# Reshaping a nanobody against an Alicyclobacillus cupredoxin domain

Our target is a cupredoxin domain-containing protein from Alicyclobacillus: MHRKPPFLKIAQVFIPPLISLMLWGCMSMVSLRMDSGHVASLQIPPVWAQTNVRIVLRDGGIQPVQIETAAGEAVHLTVVNEGLQVHNLVIPDFYVFLPNLSAGEQTTASFTPSRAGRFPYYSDKAVNGRRQPEPGMQGTLIVR

Our starting nanobody, numbered sequentially along its chain: EVQLVESGGGLVQAGGSLRLSCVASGIGARLENMAWYRQPPGNERDWVATIYGGHINYADSVKGRFTVSRDNAKNTLYLQMNSLEPEDTATYYCWDYFEDIWGQGTLVTVSS

Backbone model:
């Protein structure tokens, strides 16, 4: 009885949409102006329609390490390589596969996430015919 | 080593159609994760479409006009281009994500 309960891996799996995450995005602008014929409803402001993100690649680093957006909203990426080595950016779950960028090069991409969840993005390299993420060059795309 | 060869480019009038081919050869050649890119004269390469497994994505500028398909028996990736516009004028390249290999390109010229 002296064993600590096994830390059950609360799966970092994609939890089916927890409505509770949306409650955080509510601005404090809940409408309390109740017309007599209406049920009080939480009037959540629309999520802004676009997410514009600059991703900076460095040798062994990526910024930002986290991007938040919403399903159905377009994401416009600007990806710049400020490192000395060649790097790319991939978001496999949304079929974003950018070609290699030499030092100082940049590119843009657009995509619209089709589903909520947490998705990796990273720079990778071909090693013996297989793609492998570069150490330290991974981030998380959070789609609500 | 994997090699990619594009073909099927040419001169076409606006509103016309072309089908580009990309033949992959060599050890490890497969059409699992590939893309079409294009480079307009004097400009940088632009993404056109990606195929990854059974999923195909298109750039917004070509959605509904271009279709990617593949023939695994011929190791060939296709780009069917319909309703061509002068802005589609470019050298078209196929790219293999896994090997990071480009073809030599095929020129498409769309005249008004």
């Amino acid at each position: 009885m002296h064993r600590k309960p096994p830390f059950l891996k609360i799966a970092q799996v994609f939890i089916p949409p927890l409505i509770s995450l949306m409650l955080w995005g509510c601005m404090s602008m809940v409408s309390l102006r109740m017309d007599s014929g209406h049920v009080a409803s939480l009037q959540i402001p629309p999520v802004w329609a676009q997410t514009n993100v600059r991703i900076v690649l460095r040798d062994g680093g990526i910024q930002p390490v986290q991007i938040e957006t919403a399903a159905g909203e377009a994401v416009h990426l600007t990806v710049v390589n400020e490192g000395l080595q060649v790097h790319n950016l991939v978001i496999p779950d949304f079929y974003v596969f950018l070609p290699n960028l030499s030092a100082g090069e940049q590119t843009t991409a657009s995509f619209t996430p089709s589903r909520a969840g947490r998705f990796p993005y990273y720079s990778d390299k071909a090693v013996n015919g297989r793609r492998q993420p570069e150490p330290g060059m991974q981030g998380t795309l959070i789609v609500r | 080593e994997v090699q990619l060869v594009e073909s099927g480019g040419g001169l076409v009038q606006a509103g016309g159609s072309l089908r580009l081919s990309c033949v992959a050869s060599g050890i490890g050649a497969r059409l699992e994760n590939m893309a079409w890119y294009r480079q307009p004269p004097g400009n940088e390469r632009d993404w056109v479409a990606t195929i990854y497994g059974g999923h195909i994505n298109y750039a917004d500028s070509v959605k509904g006009r271009f279709t990617v398909s593949r023939d695994n028996a011929k190791n060939t990736l296709y780009l069917q281009m319909n309703s061509l516009e002068p802005e589609d004028t470019a050298t078209y390249y196929c790219w293999d994500y896994f090997e990071d290999i480009w073809g030599q390109g095929t020129l498409v010229t769309v005249s008004s």

Every structure and outcome here is a computer prediction, and nothing has been measured.

## His55Phe/Asn57Lys/Phe98Val/Asp100Gly

We begin in two binder loops. In CDR2, His55 packs against and hydrogen-bonds to target Tyr95, while Asn57 grazes target Phe94 and Tyr95. In CDR3, Phe98 leans on target Arg131, and Asp100 hydrogen-bonds to target Asn100.

The predicted verdict is reduced binding, with no reliable placement on the target. Losing two hydrogen-bonding side chains may hurt, but we cannot single out one replacement. The start remains our working design.

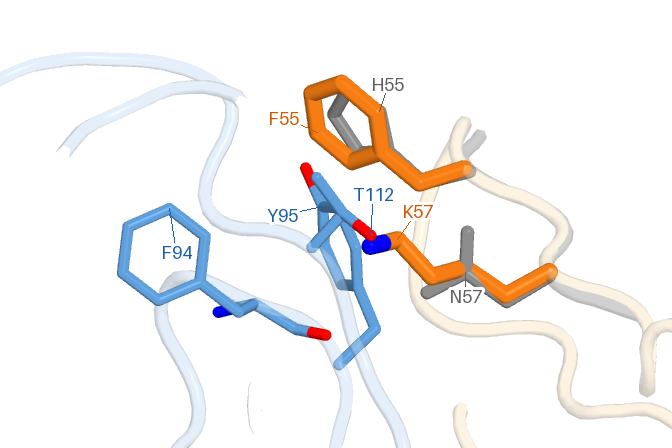
Asn57Lys and His55Phe, overlaid on the earlier pose near target Phe94 and Tyr95, with old side chains gray, new ones orange and target residues blue. Each close-up shows one of several predicted models, with close polar atoms joined by dashes; only those that persist from model to model count as bonds in the text.

## Asn33Ser/Tyr97Pro

Binder Asn33, in CDR1, rests on target Phe97. Binder Tyr97, in CDR3, packs against target Val90, Phe97, Asp124 and Arg131, hydrogen-bonding to Asp124 and making a backbone hydrogen bond with Arg131.

This variant is predicted to be a weaker binder than the working design, and its position is uncertain. Proline has no aromatic ring, hydroxyl or backbone NH, which makes it our main suspect, though serine may contribute.

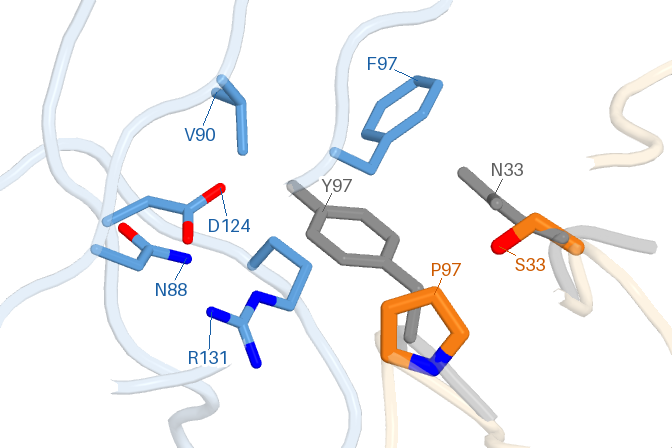
Tyr97Pro and Asn33Ser, overlaid on the earlier pose near target Val90, Phe97, Asp124 and Arg131.

## His55Val/Asn57Trp/Trp95Tyr/Phe98Tyr

Binder His55 and Asn57 sit by target Tyr95, and binder Phe98 by target Arg131. This round also changes Trp95, a CDR3 residue lying against target Pro99.

We would expect this variant to bind more weakly than the working design. No dependable pose emerges. Valine cannot supply histidine's side-chain hydrogen bond, and tyrosine offers less surface than tryptophan, but the causes are entangled.

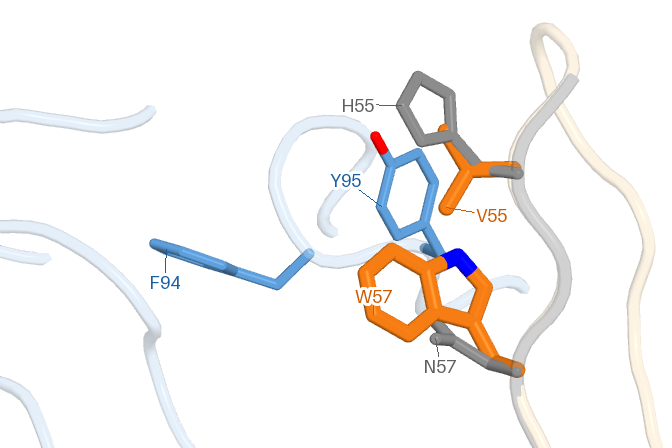
Asn57Trp and His55Val, overlaid on the earlier pose beside target Phe94 and Tyr95.

## Tyr52Lys/Ile56Thr

Both replacements fall in CDR2. Binder Tyr52 packs against two target rings, Tyr95 and Phe97, while Ile56 has no lasting contact.

Here the computed verdict is improved binding, and we carry both forward. Lys52 meets the same rings, and Thr56 stays uninvolved. The pose shifts, and binder Trp95 gains contact with target Leu98. Lysine's flexible chain can lie along aromatic faces and may let the nanobody settle better, though we cannot separate its effect from threonine's.

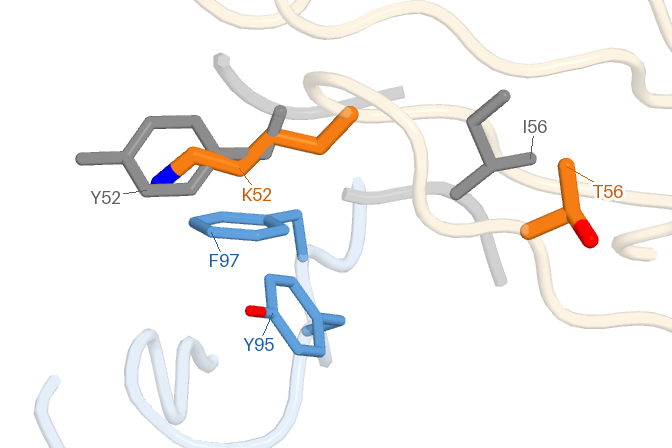
Tyr52Lys and Ile56Thr, with target Tyr95 and Phe97.

## Asn57Arg

In the new working design, binder Asn57 hydrogen-bonds to the backbone of target Ser110.

With arginine there, the nanobody is predicted to be a much stronger binder, and we keep the replacement. Arg57 hydrogen-bonds to the backbones of target Ser110 and Tyr95, and packs against Tyr95 and Val96. Its reach and multiple donors probably suit these strands, apparently outweighing the loss of binder Tyr97's backbone bond with target Arg131.

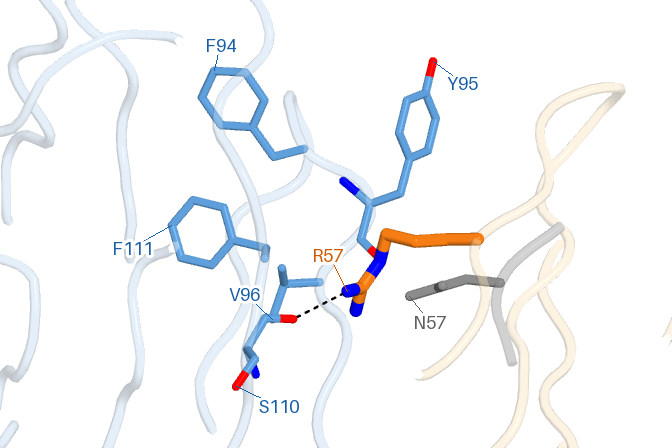
Asn57Arg, with target Tyr95, Val96 and Ser110.

## Asp100Tyr

Back in CDR3, binder Asp100 hydrogen-bonds to Asn100 in a target loop.

We would expect this variant to bind far more weakly than the working design. It has no trustworthy pose. Because the replacement stands alone, we can infer that aspartate matters: its short carboxylate accepts hydrogen bonds at a distance that a long ring may be unable to match.

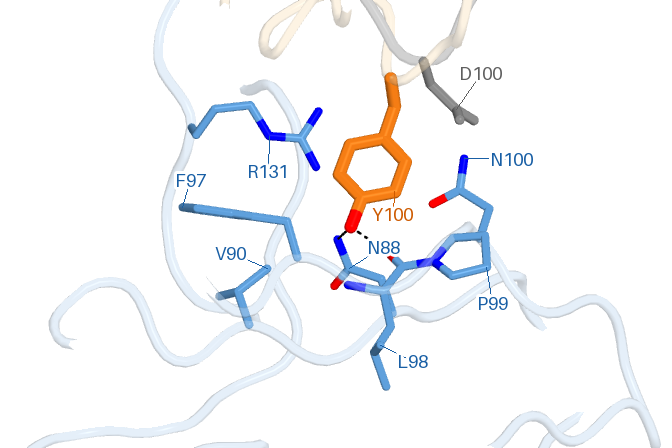
Asp100Tyr, with target Leu98, Pro99, Asn100 and Arg131.

## Arg57Asn/Phe98Asp

Binder Arg57 bridges the backbones of target Tyr95 and Ser110. Binder Phe98 now packs against target Gly129 and Arg131.

The prediction is sharply reduced binding, without a settled pose. Restoring asparagine undoes an earlier large gain, which could explain much of the drop. Aspartate near an arginine sounds attractive, but we see no sign of a rescue.

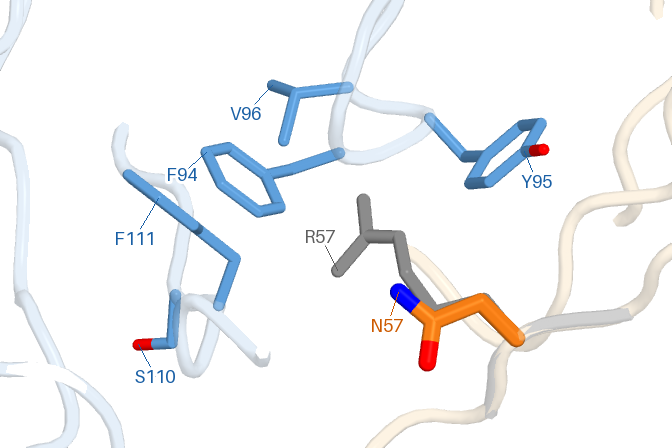
Arg57Asn, overlaid on the earlier pose near target Tyr95, Val96 and Ser110.

## Asn33Tyr

Next we change only binder Asn33, the small CDR1 residue against target Phe97.

The variant is modelled as a much weaker binder than the working design. Tyr33 still packs against that ring, so the contacts don't explain the loss. Perhaps tyrosine is too bulky for a spot that binder Lys52 and Tyr97 also approach.

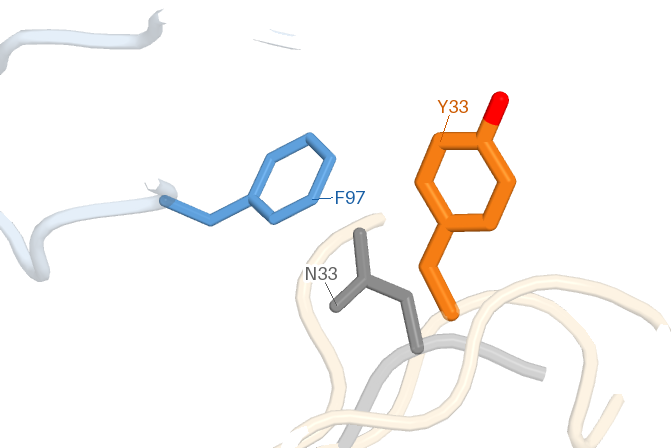
Asn33Tyr, beside target Phe97.

## Lys52Met/Asp100Thr

Binder Lys52 lies across target Tyr95 and Phe97, and binder Asp100 holds its hydrogen bond to target Asn100.

We would expect much looser binding than with the working design, and the model cannot place this variant reliably. Methionine keeps a flexible chain but drops the positive charge, while threonine gives up the carboxylate. Either could matter, though we already have evidence that position 100 is sensitive.

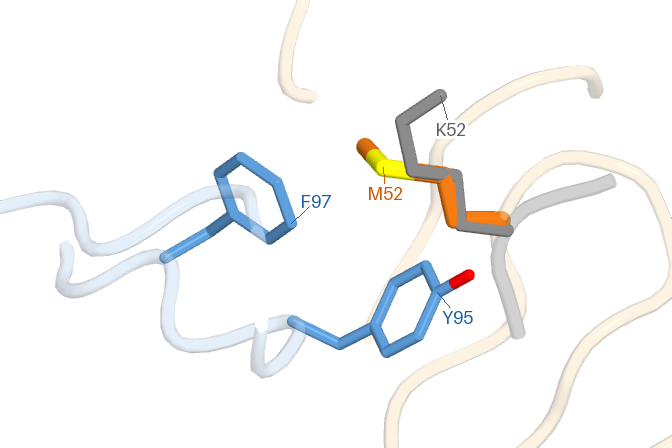
Lys52Met, with target Tyr95 and Phe97.

## Gly54Glu/Phe98Asn

Gly54, in the binder's CDR2, has no persistent contact. Binder Phe98 rests against target Gly129 and Arg131.

The computed verdict is improved binding, so both join the working design. Glu54 makes no steady contact either, and Asn98 only brushes target Ala126, Gly129, Arg130 and Arg131. The pose shifts, and binder Tyr97 regains its backbone bond with target Arg131. A smaller, neutral neighbor may give Tyr97 room, although glutamate could share the credit.

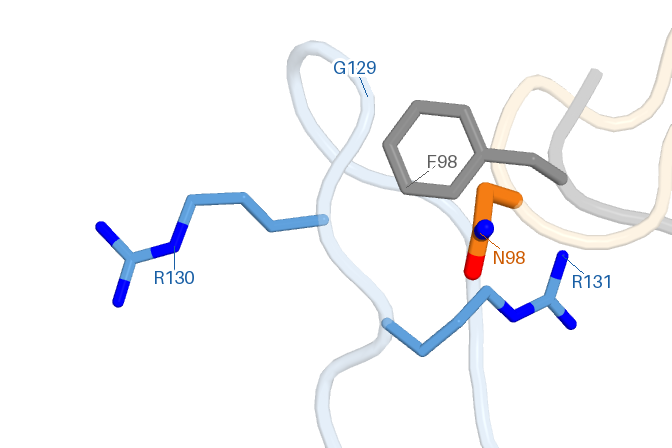
Phe98Asn, with target Gly129, Arg130 and Arg131.

## Asn33Thr/Lys52Tyr/His55Ile/Asp100Trp

Binder Asn33 touches target Phe97, His55 touches target Tyr95, and Lys52 touches both. Binder Asp100 still bonds to target Asn100.

This combination is predicted to be a far weaker binder than the working design, with no convincing pose. Tryptophan in place of aspartate is a likely problem, given what tyrosine did there. We also reverse part of an earlier gain at position 52, so the blame may be shared.

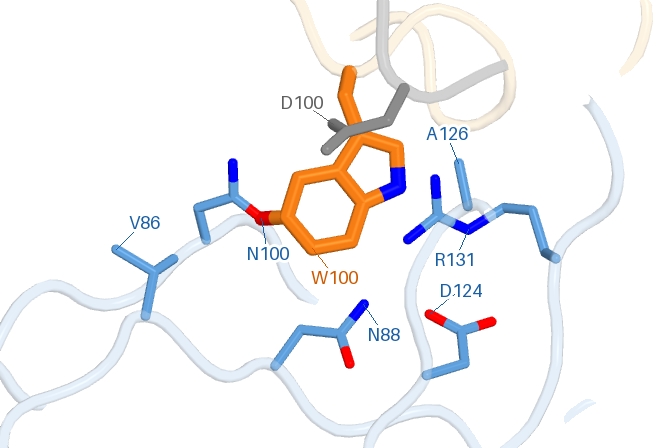
Asp100Trp, with target Asn88, Asn100, Asp124 and Arg131.

## Asn33Ile/Thr50Leu/Arg57Lys/Glu99Arg

Binder Asn33 packs against target Phe97, and Thr50, in CDR2, skims target Tyr95 and Phe97. Binder Arg57 bonds to the backbones of target Tyr95 and Ser110, while Glu99, in CDR3, grazes target Ala126 and Gly129.

We would expect this variant to bind more tightly, and it becomes the working design. Ile33 and Leu50 both pack against target Phe97. Lys57 keeps only the Ser110 bond, and Arg99 remains peripheral. Enclosing the phenyl ring in aliphatic side chains is a plausible benefit, but no replacement is tested alone.

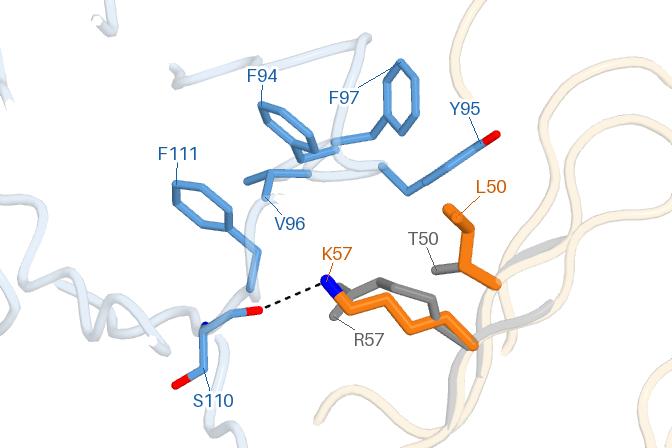
Arg57Lys and Thr50Leu, with the old binder overlaid on the new pose near target Tyr95, Phe97 and Ser110.

## Tyr97Asn

Binder Tyr97 packs against target Val90, Phe97 and Arg131, with a hydrogen bond to Asp124 and a backbone bond with Arg131.

The predicted verdict is greatly reduced binding. Asn97 hardly reaches target Phe97 and Arg131, the pose shifts, and binder Lys57 loses its bond to target Ser110. Binder Asn98 picks up a backbone bond with target Arg131, and Asp100 packs against target Asn100, but these apparently cannot replace the ring and its hydroxyl.

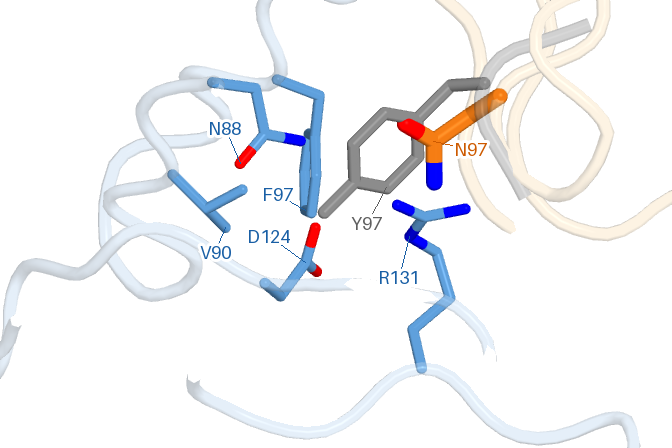
Tyr97Asn, with target Val90, Phe97, Asp124 and Arg131.

## Asp100Arg

This round reverses the charge of binder Asp100, the hydrogen-bond partner of target Asn100.

The variant is computed to be a much weaker binder than the working design, and its placement is unresolved. Arginine is long and donates hydrogen bonds, whereas aspartate is short and accepts them. That mismatch probably matters, and nearby target Arg131 may add repulsion.

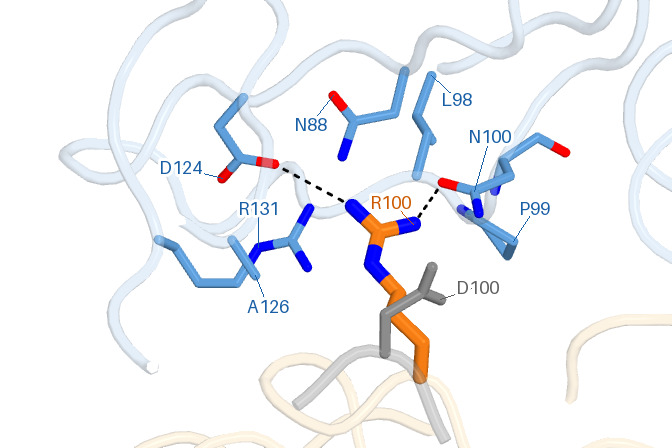
Asp100Arg, with target Asn100, Asp124 and Arg131.

## Tyr97Glu/Asn98Asp

Binder Tyr97 spans target Val90, Phe97, Asp124 and Arg131, while its neighbor Asn98 lightly touches the stretch around target Gly129.

We would expect far weaker binding than with the working design, and no credible pose appears. Losing the ring may be enough to explain it. Glutamate would also bring negative charge toward target Asp124, and aspartate's share is unknown.

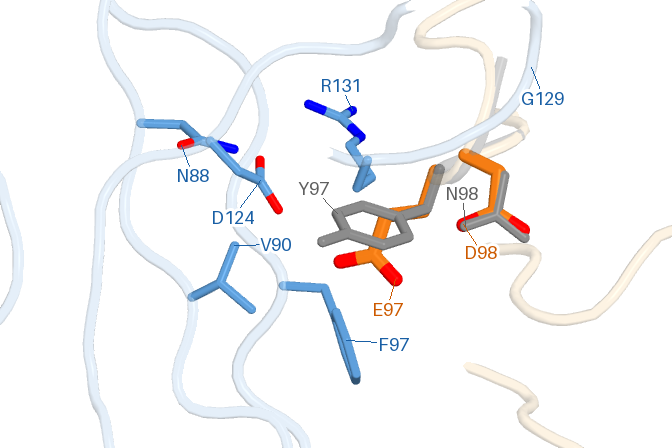
Tyr97Glu and Asn98Asp, overlaid on the earlier pose near target Phe97, Asp124, Gly129 and Arg131.

## Lys57Val/Tyr97Gln

Binder Lys57 bonds to the backbone of target Ser110, and binder Tyr97 sits between target Val90, Phe97, Asp124 and Arg131.

The modelled verdict is strongly reduced binding. Val57 packs against target Tyr95 without the Ser110 bond, and Gln97 retains only target Phe97. The pose shifts, again with binder Asn98 making a backbone bond with target Arg131 and Asp100 packing against target Asn100. Both replacements give up hydrogen bonds, so both may contribute.

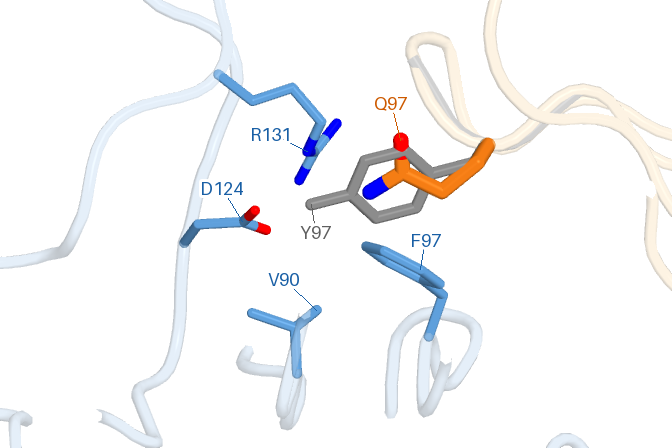
Tyr97Gln, with the old binder overlaid on the new pose near target Val90, Phe97, Asp124 and Arg131.

## What this target wants

Our best design carries Asn33Ile/Thr50Leu/Tyr52Lys/Gly54Glu/Ile56Thr/Asn57Lys/Phe98Asn/Glu99Arg. It is predicted to bind far better than the start, with a confidently modelled interface.

Its sequence: EVQLVESGGGLVQAGGSLRLSCVASGIGARLEIMAWYRQPPGNERDWVALIKGEHTKYADSVKGRFTVSRDNAKNTLYLQMNSLEPEDTATYYCWDYNRDIWGQGTLVTVSS

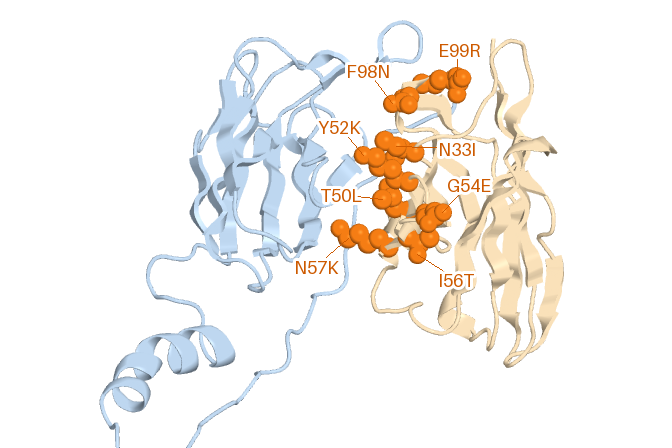
The final complex, with the target pale blue, the binder pale orange and side chains that differ from the start as orange spheres.

The predictions favor a binder that surrounds target Phe97, here with aliphatic Ile33 and Leu50, flexible Lys52, and aromatic Trp95 and Tyr97. Binder Lys52 and His55 cover target Tyr95, while Trp95 and the framework's Tyr37 and Trp102 cover target Pro99.

They also favor precise polar contacts: tyrosine at binder position 97 to reach target Asp124, aspartate at 100 to meet target Asn100, and a long donor at 57 for the backbone of target Ser110. Arginine has the direct evidence at 57, and lysine serves in combination. Binder position 98 needs no ring, and neutral asparagine appears to suit it.

The predictions argue against bulky tyrosine at binder position 33, short side chains at 57, and every substitute tried for binder Tyr97 or Asp100.